Reading a nanobody interface on ribosomal protein L7ae, one mutation at a time

A tryptophan near the end of the target's chain gives this site its character: a broad, flat aromatic surface on a helix, with a tyrosine close by as the very last residue. Much of what follows asks which side chains sit well against that surface and against the greasy strand and loop beside it. The target is 50S ribosomal protein L7ae from Clostridia, part of a family of RNA-binding proteins, and the chain shown may be only one domain of it.

Target sequence: MNHNKALNLLGFAQRAGKIISGEACTAFIKQKKVFLIILAQDASDNTKNQIIPLCRQYKIPFLELGSKIDLGISIGKSPRAVIGVLEKNFADAIWKTFY

The binder is a nanobody, a single antibody domain that reaches its target mainly through three loops, CDR1, CDR2 and CDR3. Residues are numbered straight along each chain, not by an antibody scheme.

Starting binder sequence: QVQLQESGGGLVAAGGSLRLSCAASGNTDDIQLVGWYRQAPGKERELVASIMVGDLIKYADSVKGRFTISRDNAKNTVYLAMASLKPEDTAVYYCAAAPWGRGITQGSPIERMNYWGQGTQVTVSS

In silico complex, binder last:
Amino acid sequence: MNHNKALNLLGFAQRAGKIISGEACTAFIKQKKVFLIILAQDASDNTKNQIIPLCRQYKIPFLELGSKIDLGISIGKSPRAVIGVLEKNFADAIWKTFY
Amino acid sequence: QVQLQESGGGLVAAGGSLRLSCAASGNTDDIQLVGWYRQAPGKERELVASIMVGDLIKYADSVKGRFTISRDNAKNTVYLAMASLKPEDTAVYYCAAAPWGRGITQGSPIERMNYWGQGTQVTVSS
Repeated sequence: MNHNKALNLLGFAQRAGKIISGEACTAFIKQKKVFLIILAQDASDNTKNQIIPLCRQYKIPFLELGSKIDLGISIGKSPRAVIGVLEKNFADAIWKTFY
Repeated sequence: QVQLQESGGGLVAAGGSLRLSCAASGNTDDIQLVGWYRQAPGKERELVASIMVGDLIKYADSVKGRFTISRDNAKNTVYLAMASLKPEDTAVYYCAAAPWGRGITQGSPIERMNYWGQGTQVTVSS
């Protein structure tokens, strides 16, 4: 229902330079440089098992949203399993579309 | 398991203030989201305010500017400060929580909540 709005907000955040994706997300979680993690619903079990415990440990909220293809398209890139939102205002806007 | 205990409800005159507390016990490190919901007689339970780990906060439009949600992690307690109370705020107020691993983006927030308190009555007189 609100998938399109959230994906559009990811695109706005990317254009503002407030998105990181892929392997760099683990370091940003550990450094608390990310305010919200977006996991693709079709991310592999290996990816989820790596990312979710880190989010718990460092108190970073996460949401499962869309496919890897959807997330890649939203930020103008190839498929992405993990996206990090680097600004609190964008993170607030995105999670509020669902909660 | 997580247990939630609300407190701080009561009777207050219109324009008054109350502060609700939601104390969590058990496996509280497993909680990603805490919310306050309310249910007036004959109405559906509705979101009032929620706070996600990392202090991402949402308010219902009807309470913006009057209510403030906050968290004290040392006490495992979430508060709802209610000011400028109106008779339409009269309801049973419930604390609810969702654990980590709840990233589901379908359905209502109520359907995604796993733990609920027993509720505390707030009555606002005219």

Everything here, structures and outcomes alike, is computed; nothing has been measured in an assay, and whether any of these designs really binds is unknown.

The tryptophan is target W95. Around it lie target K88, A91, D92 and K96, then F98 and the terminal Y99. Next to this helical patch are the loop K59, I60, P61 and the strand F62 to L65, with C55 and R56 nearby. In the starting model, binder L33, M52, L56 and K58 all rest against W95. Binder D30 forms a salt bridge with target R56, and Q32 uses its side chain to hydrogen-bond the backbone of F62. Binder W100, in CDR3, covers the patch from C55 to F62. This starting design is the first baseline; a variant replaces it only if it is predicted to bind better.

I'm tempted to drop W100->Y from the panel. Would that mean missing a better binder? The old tryptophan, in CDR3, lies against target C55, R56, I60, P61 and F62. Yes, keep it: the variant is predicted to bind better, and it becomes the baseline. Y100 still contacts C55, R56, I60 and F62, gives up P61, and adds a side-chain hydrogen bond to the backbone of I60. A likely reason is that tyrosine stays aromatic while bringing a hydroxyl that can satisfy a polar group in a mostly greasy patch.

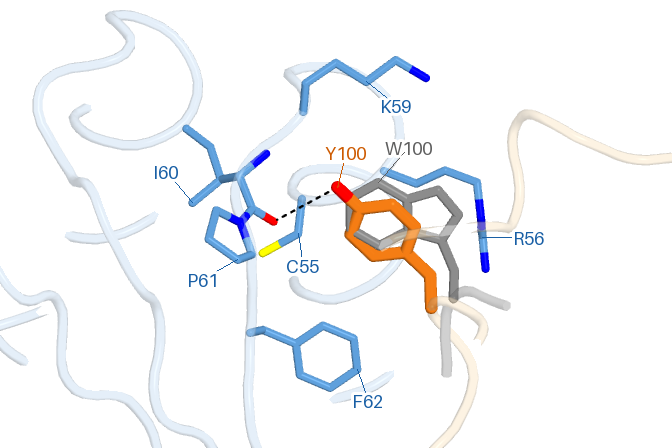
Close-up of W100->Y, with the old side chain in gray, the new one in orange and target residues C55, R56, K59, I60, P61 and F62 in blue. Each close-up shows one of several predicted models, with close polar atoms joined by dashes; the text follows the consensus of the predictions, so the two can differ.

Explain whether the D55->I + I57->Y variant gains or loses affinity for the target compared with the baseline. Both positions are in CDR2. D55 makes only slight contact with target K88, and I57 hydrogen-bonds K96 through its own backbone. The variant is predicted to lose affinity, so the baseline stays. I55 now rests on P61 and has a backbone hydrogen bond to K88, but Y57 only grazes D92, W95 and K96. The backbone bond at 57 is gone, and so is the one from Y100 to I60. Those lost hydrogen bonds may outweigh the new greasy contact, though the pair doesn't show which mutation is responsible.

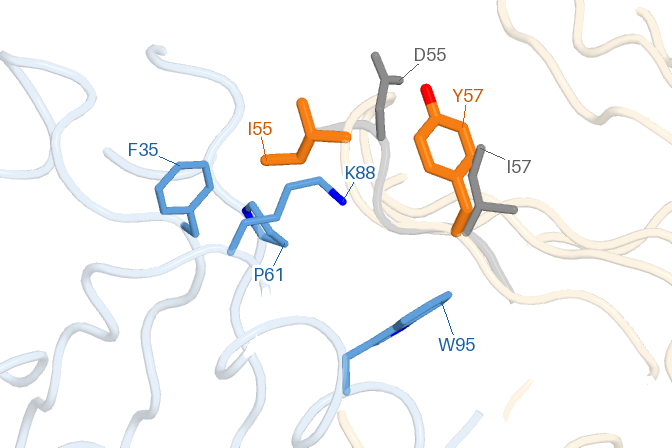
Close-up of D55->I + I57->Y, with target residues F35, P61, K88 and W95.

Does Y100->E reduce binding to the target? In the baseline, Y100 touches target C55, R56, I60 and F62 and hydrogen-bonds the backbone of I60. Yes, the prediction is that it reduces it, and the baseline is unchanged. E100 forms a salt bridge with R56 and keeps F62, but loses C55, I60 and the backbone bond. Elsewhere, binder T105 loses its hydrogen bond to the backbone of E64. The likely lesson is that one new charge pair does not repay the loss of an aromatic ring from a largely nonpolar patch.

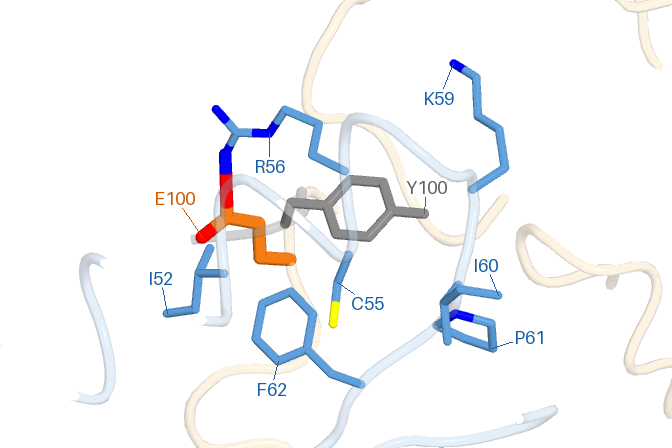
Close-up of Y100->E, with target residues I52, C55, R56, K59, I60, P61 and F62.

Is L33->V + Y100->P an upgrade over the baseline for binding? L33, in CDR1, sits against target W95 and Y99; Y100 has the contacts just described. No, it's a predicted downgrade, and the baseline holds. V33 keeps both of its aromatic neighbors, while P100 keeps only F62 and loses the bond to I60. Small gains appear elsewhere, including Q32 against P61 and a backbone-to-backbone bond between binder G101 and target E64, but T105 again loses its bond to E64. The thinner contact at 100 is the more visible loss, since proline has neither an aromatic ring nor a hydroxyl; even so, the two mutations were not separated.

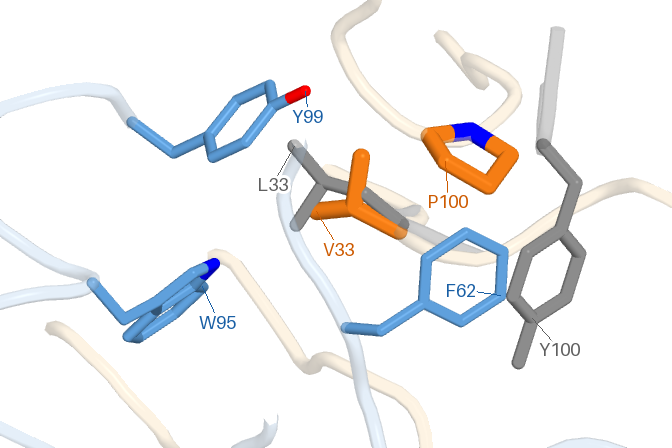
Close-up of L33->V + Y100->P, with the old binder laid onto the new pose and target residues F62, W95 and Y99.

For the I104->S variant, indicate the direction of any change in binding to the target. I104, in CDR3, has only a glancing contact with target Y99. No directional change: predicted binding is about the same, and the baseline is kept. S104 lightly meets E64 and Y99. With so little side-chain contact at stake, trading a greasy residue for a small polar one plausibly costs little.

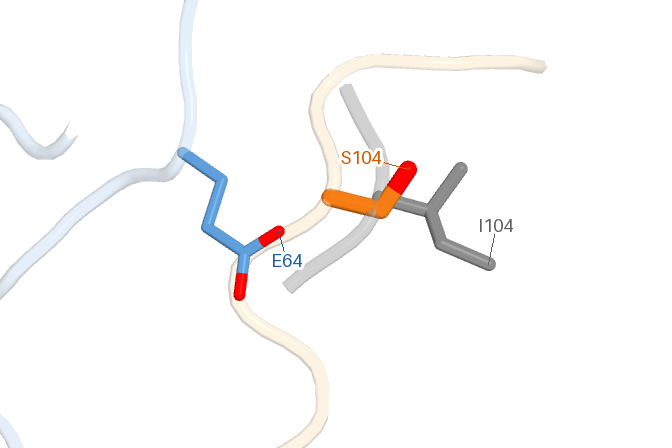
Close-up of I104->S, with target residue E64.

Is L56->I + I57->T a neutral change as far as binding goes? L56, in CDR2, nestles among target K88, A91, D92 and W95, and I57 beside it makes the backbone hydrogen bond to K96. No, it's predicted to be detrimental, so the baseline stands. I56 reaches only D92 and W95, T57 has no lasting contact with the target, and binder K58 no longer lies against W95. The loss of contact across this stretch of CDR2 fits the decline, but the double change can't say which position matters more.

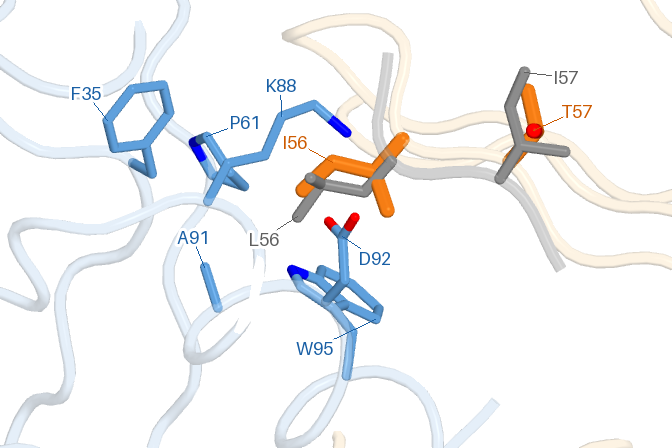
Close-up of L56->I + I57->T, with target residues F35, P61, K88, A91, D92 and W95.

I'm tempted to drop I57->P from the panel. Would that mean missing a better binder? I57 contributes its backbone hydrogen bond to target K96. No, drop it: binding is predicted to decline sharply, and the baseline remains. The model doesn't settle on a reliable placement for this variant, so its contacts can't be read. Proline's ring restricts the backbone, which could well disturb a position whose role depends on the backbone.

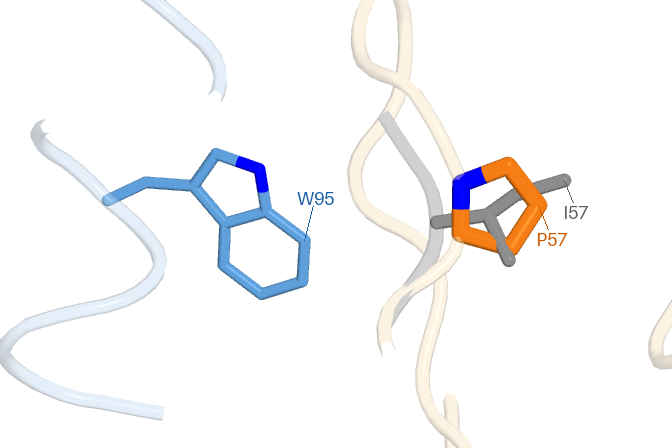
Close-up of I57->P, with the variant laid onto the earlier design's pose and target residue W95.

Explain whether the Q106->M variant gains or loses affinity for the target compared with the baseline. Q106, in CDR3, has no lasting contact with the target. The variant is predicted to gain affinity and becomes the new baseline. M106 settles against target N2, H3 and F98. Some neighbors rearrange: Q32 gains F62, M52 gains L63 and L56 gains P61, while L33 loses Y99 and T105 loses both F98 and its bond to E64. The probable benefit is that a long, flexible, nonpolar side chain makes use of surface that the glutamine left untouched.

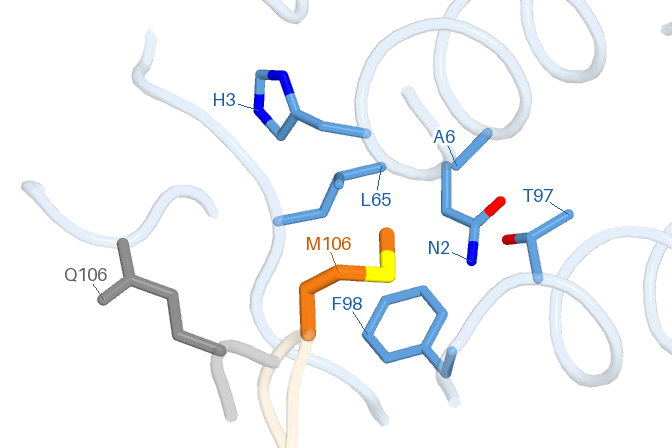
Close-up of Q106->M, with target residues N2, H3, A6, L65, T97 and F98.

Does L33->F reduce binding to the target? In the current baseline, L33 lies against target W95. Yes, it is predicted to reduce it by a large margin, and the baseline is kept. F33 touches both W95 and Y99, so its own contacts actually grow. Around it, though, binder D29 loses a salt bridge with K59, and L56 loses A91 and D92. The bulkier ring may be crowding its neighbors, a reminder that more contact at one residue need not help the whole interface.

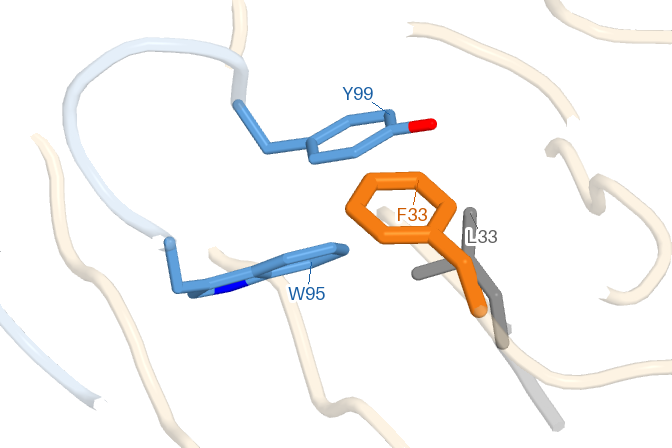
Close-up of L33->F, with target residues W95 and Y99.

Is M52->L + A98->I an upgrade over the baseline for binding? M52, in CDR2, rests on target P61, L63 and W95; A98, in CDR3, has no lasting contact with the target. Yes, it's a predicted upgrade, and both mutations are carried forward. L52 keeps P61 and W95 but gives up L63, and I98 still makes no steady contact. Q32 gains P61 while L56 loses it. The contacts do not explain the improvement, and nothing here tells us which of the two mutations supplies it.

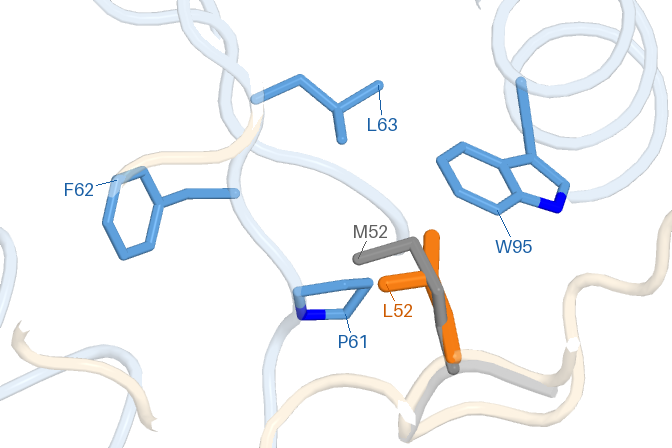
Close-up of M52->L, with target residues P61, F62, L63 and W95.

For the G103->S variant, indicate the direction of any change in binding to the target. G103, in CDR3, only brushes target F62 and E64. Sharply downward: predicted binding deteriorates, and the baseline stays. S103 makes fuller contact with E64, so the contact list alone doesn't account for the drop. One possibility is that the loop relies on glycine here, since glycine has no side chain and allows backbone shapes that other residues resist.

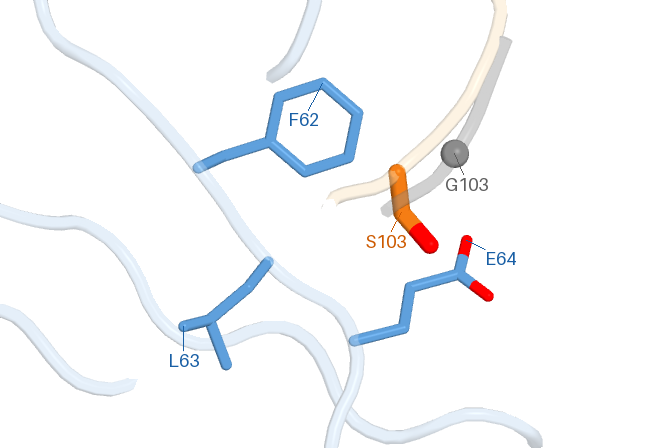
Close-up of G103->S, with target residues F62, L63 and E64.

Is L56->I a neutral change as far as binding goes? This time the mutation comes alone. L56 touches target K88, A91, D92 and W95 and hydrogen-bonds W95 through its backbone. No, it's predicted to be strongly detrimental, and the baseline is retained. I56 keeps only W95, and the backbone bond disappears. Leucine and isoleucine are equally large and similarly greasy, so the difference probably lies in shape: isoleucine branches closer to the backbone and seems to fill this spot less well.

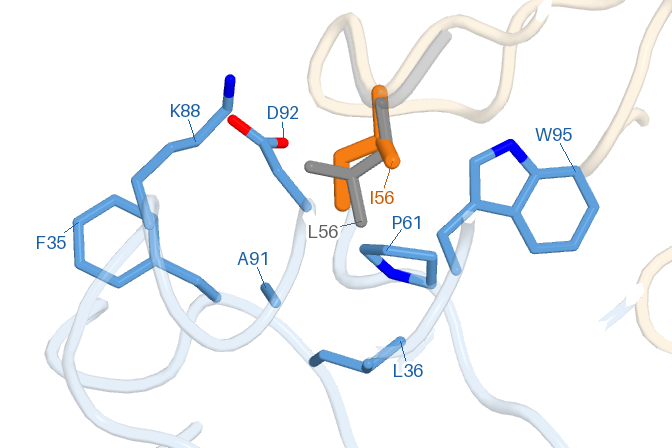
Close-up of L56->I, with target residues F35, L36, P61, K88, A91, D92 and W95.

I'm tempted to drop S50->G + V53->Q from the panel. Would that mean missing a better binder? Both residues are in CDR2. S50 hydrogen-bonds target Y99, and V53 sits on K59 and P61. No, drop it: binding is predicted to decline, and the baseline is unchanged. Q53 keeps both of its contacts and Y100 regains I60, but G50 merely skims W95. Glycine has no side chain with which to replace serine's bond to Y99, which may explain the loss, although the effect of Q53 isn't isolated.

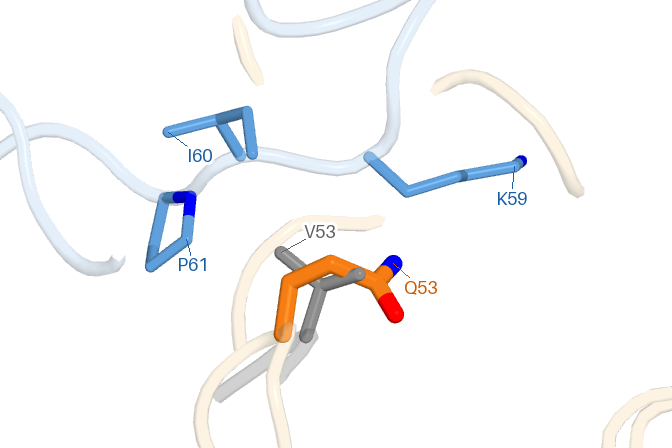
Close-up of V53->Q, with target residues K59, I60 and P61.

Explain whether the P109->L variant gains or loses affinity for the target compared with the baseline. P109, in CDR3, rests against target Y99. Neither: predicted affinity is about the same, and the baseline is kept. L109 makes the same contact with Y99. Both side chains are nonpolar and modest in size, which is probably enough for this position.

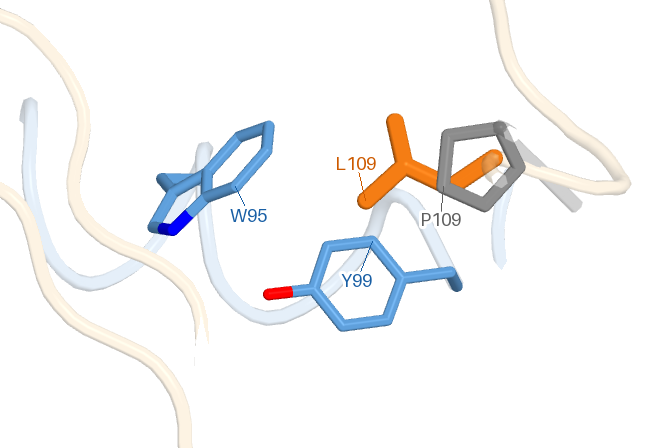
Close-up of P109->L, with target residues W95 and Y99.

Does L56->T reduce binding to the target? L56 has the same contacts as before: K88, A91, D92 and W95, plus the backbone bond to W95. Yes, it's predicted to reduce it, and the baseline stays. T56 hydrogen-bonds K88 and D92 and touches D92, but loses its contact with A91 and W95. The whole pose shifts: Q32 moves from P61 to W95, L33 and I98 gain Y99, and L47 and I104 lose Y99 and L63 respectively. Here a smaller, polar side chain seems to trade away greasy contact that its new hydrogen bonds don't repay.

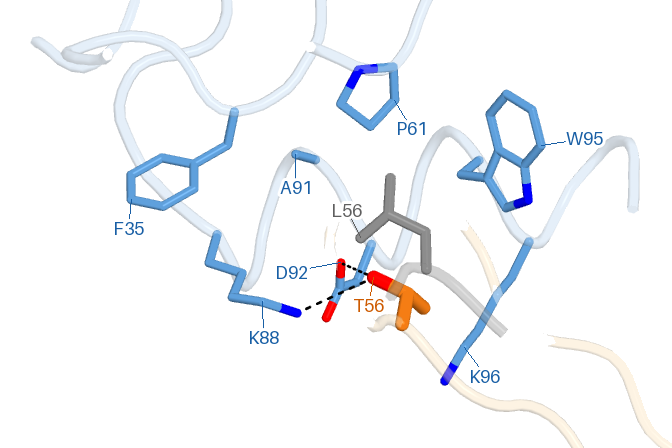
Close-up of L56->T, with target residues F35, P61, K88, A91, D92, W95 and K96.

Is I57->L + Y100->L an upgrade over the baseline for binding? I57 holds its backbone hydrogen bond to target K96; Y100 touches C55, R56 and F62 and bonds the backbone of I60. No, it's a large predicted downgrade, and the baseline holds. The model gives no dependable placement, so there are no new contacts to interpret. Leucine at 100 cannot make tyrosine's side-chain hydrogen bond, which may contribute, but the share due to position 57 is unknown.

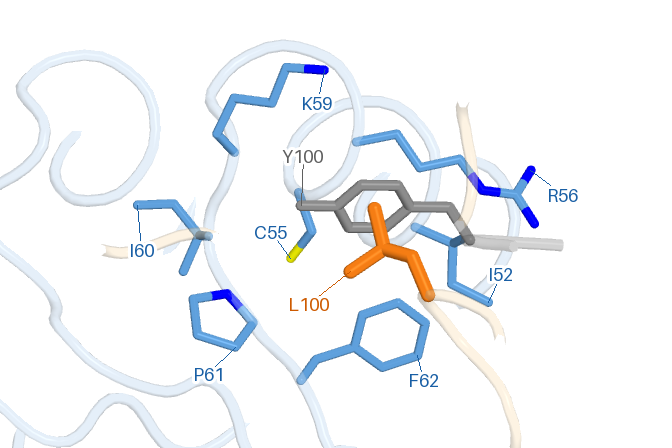
Close-up of Y100->L, with target residues I52, C55, R56, K59, I60, P61 and F62.

For the Q32->I + P109->M variant, indicate the direction of any change in binding to the target. Q32, in CDR1, touches target P61 and F62 and hydrogen-bonds the backbone of F62 with its side chain; P109 rests on Y99. Steeply downward: predicted binding deteriorates, and the baseline is not replaced. Again the modelled placement is too uncertain to read. Isoleucine has no polar group to make glutamine's bond to F62, a plausible cause, but the methionine at 109 can't be ruled out.

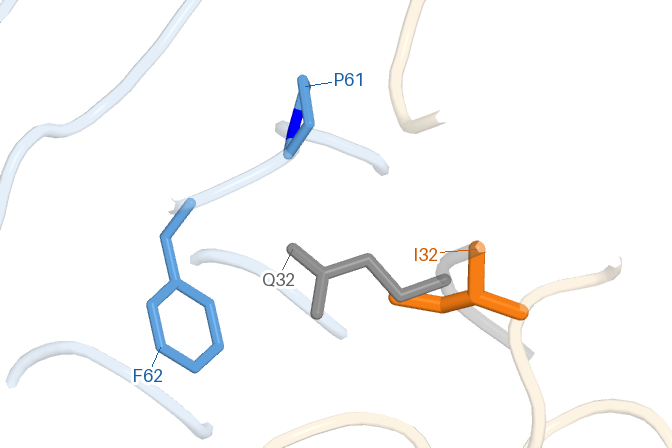
Close-up of Q32->I, with the variant laid onto the earlier design's pose and target residues P61 and F62.

The best design overall is therefore the baseline set by M52->L + A98->I, which also carries W100->Y and Q106->M. It is predicted to bind far better than the starting design, and its modelled interface is confident.

Final binder sequence: QVQLQESGGGLVAAGGSLRLSCAASGNTDDIQLVGWYRQAPGKERELVASILVGDLIKYADSVKGRFTISRDNAKNTVYLAMASLKPEDTAVYYCAAIPYGRGITMGSPIERMNYWGQGTQVTVSS

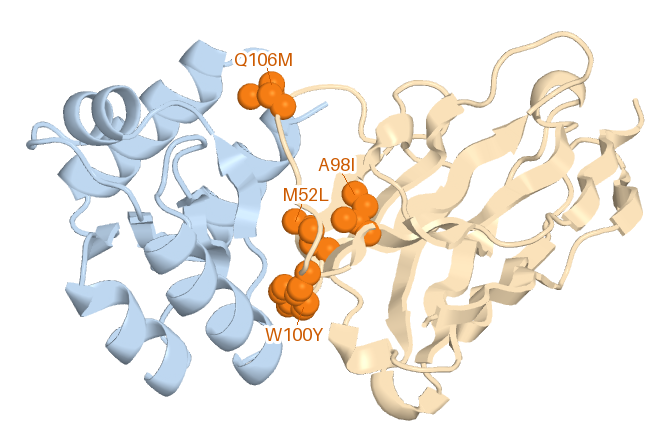
The whole final complex, with the target in pale blue, the binder in pale orange, and the side chains that differ from the start shown as orange spheres.

What does this target want from a binder? The predictions favor a leucine at binder position 56, set among target K88, A91, D92 and W95; isoleucine and threonine both lose ground there. At 33, leucine against W95 is preferred to phenylalanine, while valine was tried only alongside a change at 100. Position 100 calls for an aromatic side chain that can also hydrogen-bond, and tyrosine is favored over tryptophan and glutamate; proline and leucine also came out worse, but each with a second mutation. At 106, a flexible nonpolar side chain reaching N2 and F98 is favored over glutamine.

Other positions serve through polar or backbone contacts. It looks wise to keep Q32 for the backbone of F62 and S50 for Y99, though both were tested only in pairs. Position 57 is best left as isoleucine: proline alone is strongly disfavored, and tyrosine, threonine and leucine each appeared in a losing pair. Glycine at 103 also deserves protection. There is more freedom at 104, where serine is tolerated, and at 109, where leucine is. Leucine at 52 and isoleucine at 98 are favored as a pair, with their separate merits unknown.

The things to avoid are a charge in place of the aromatic ring at 100, extra bulk at 33, and a branched replacement for leucine at 56. Above all, judge a mutation by what it does to the whole interface, because a side chain can gain a contact of its own while the predicted binding gets worse.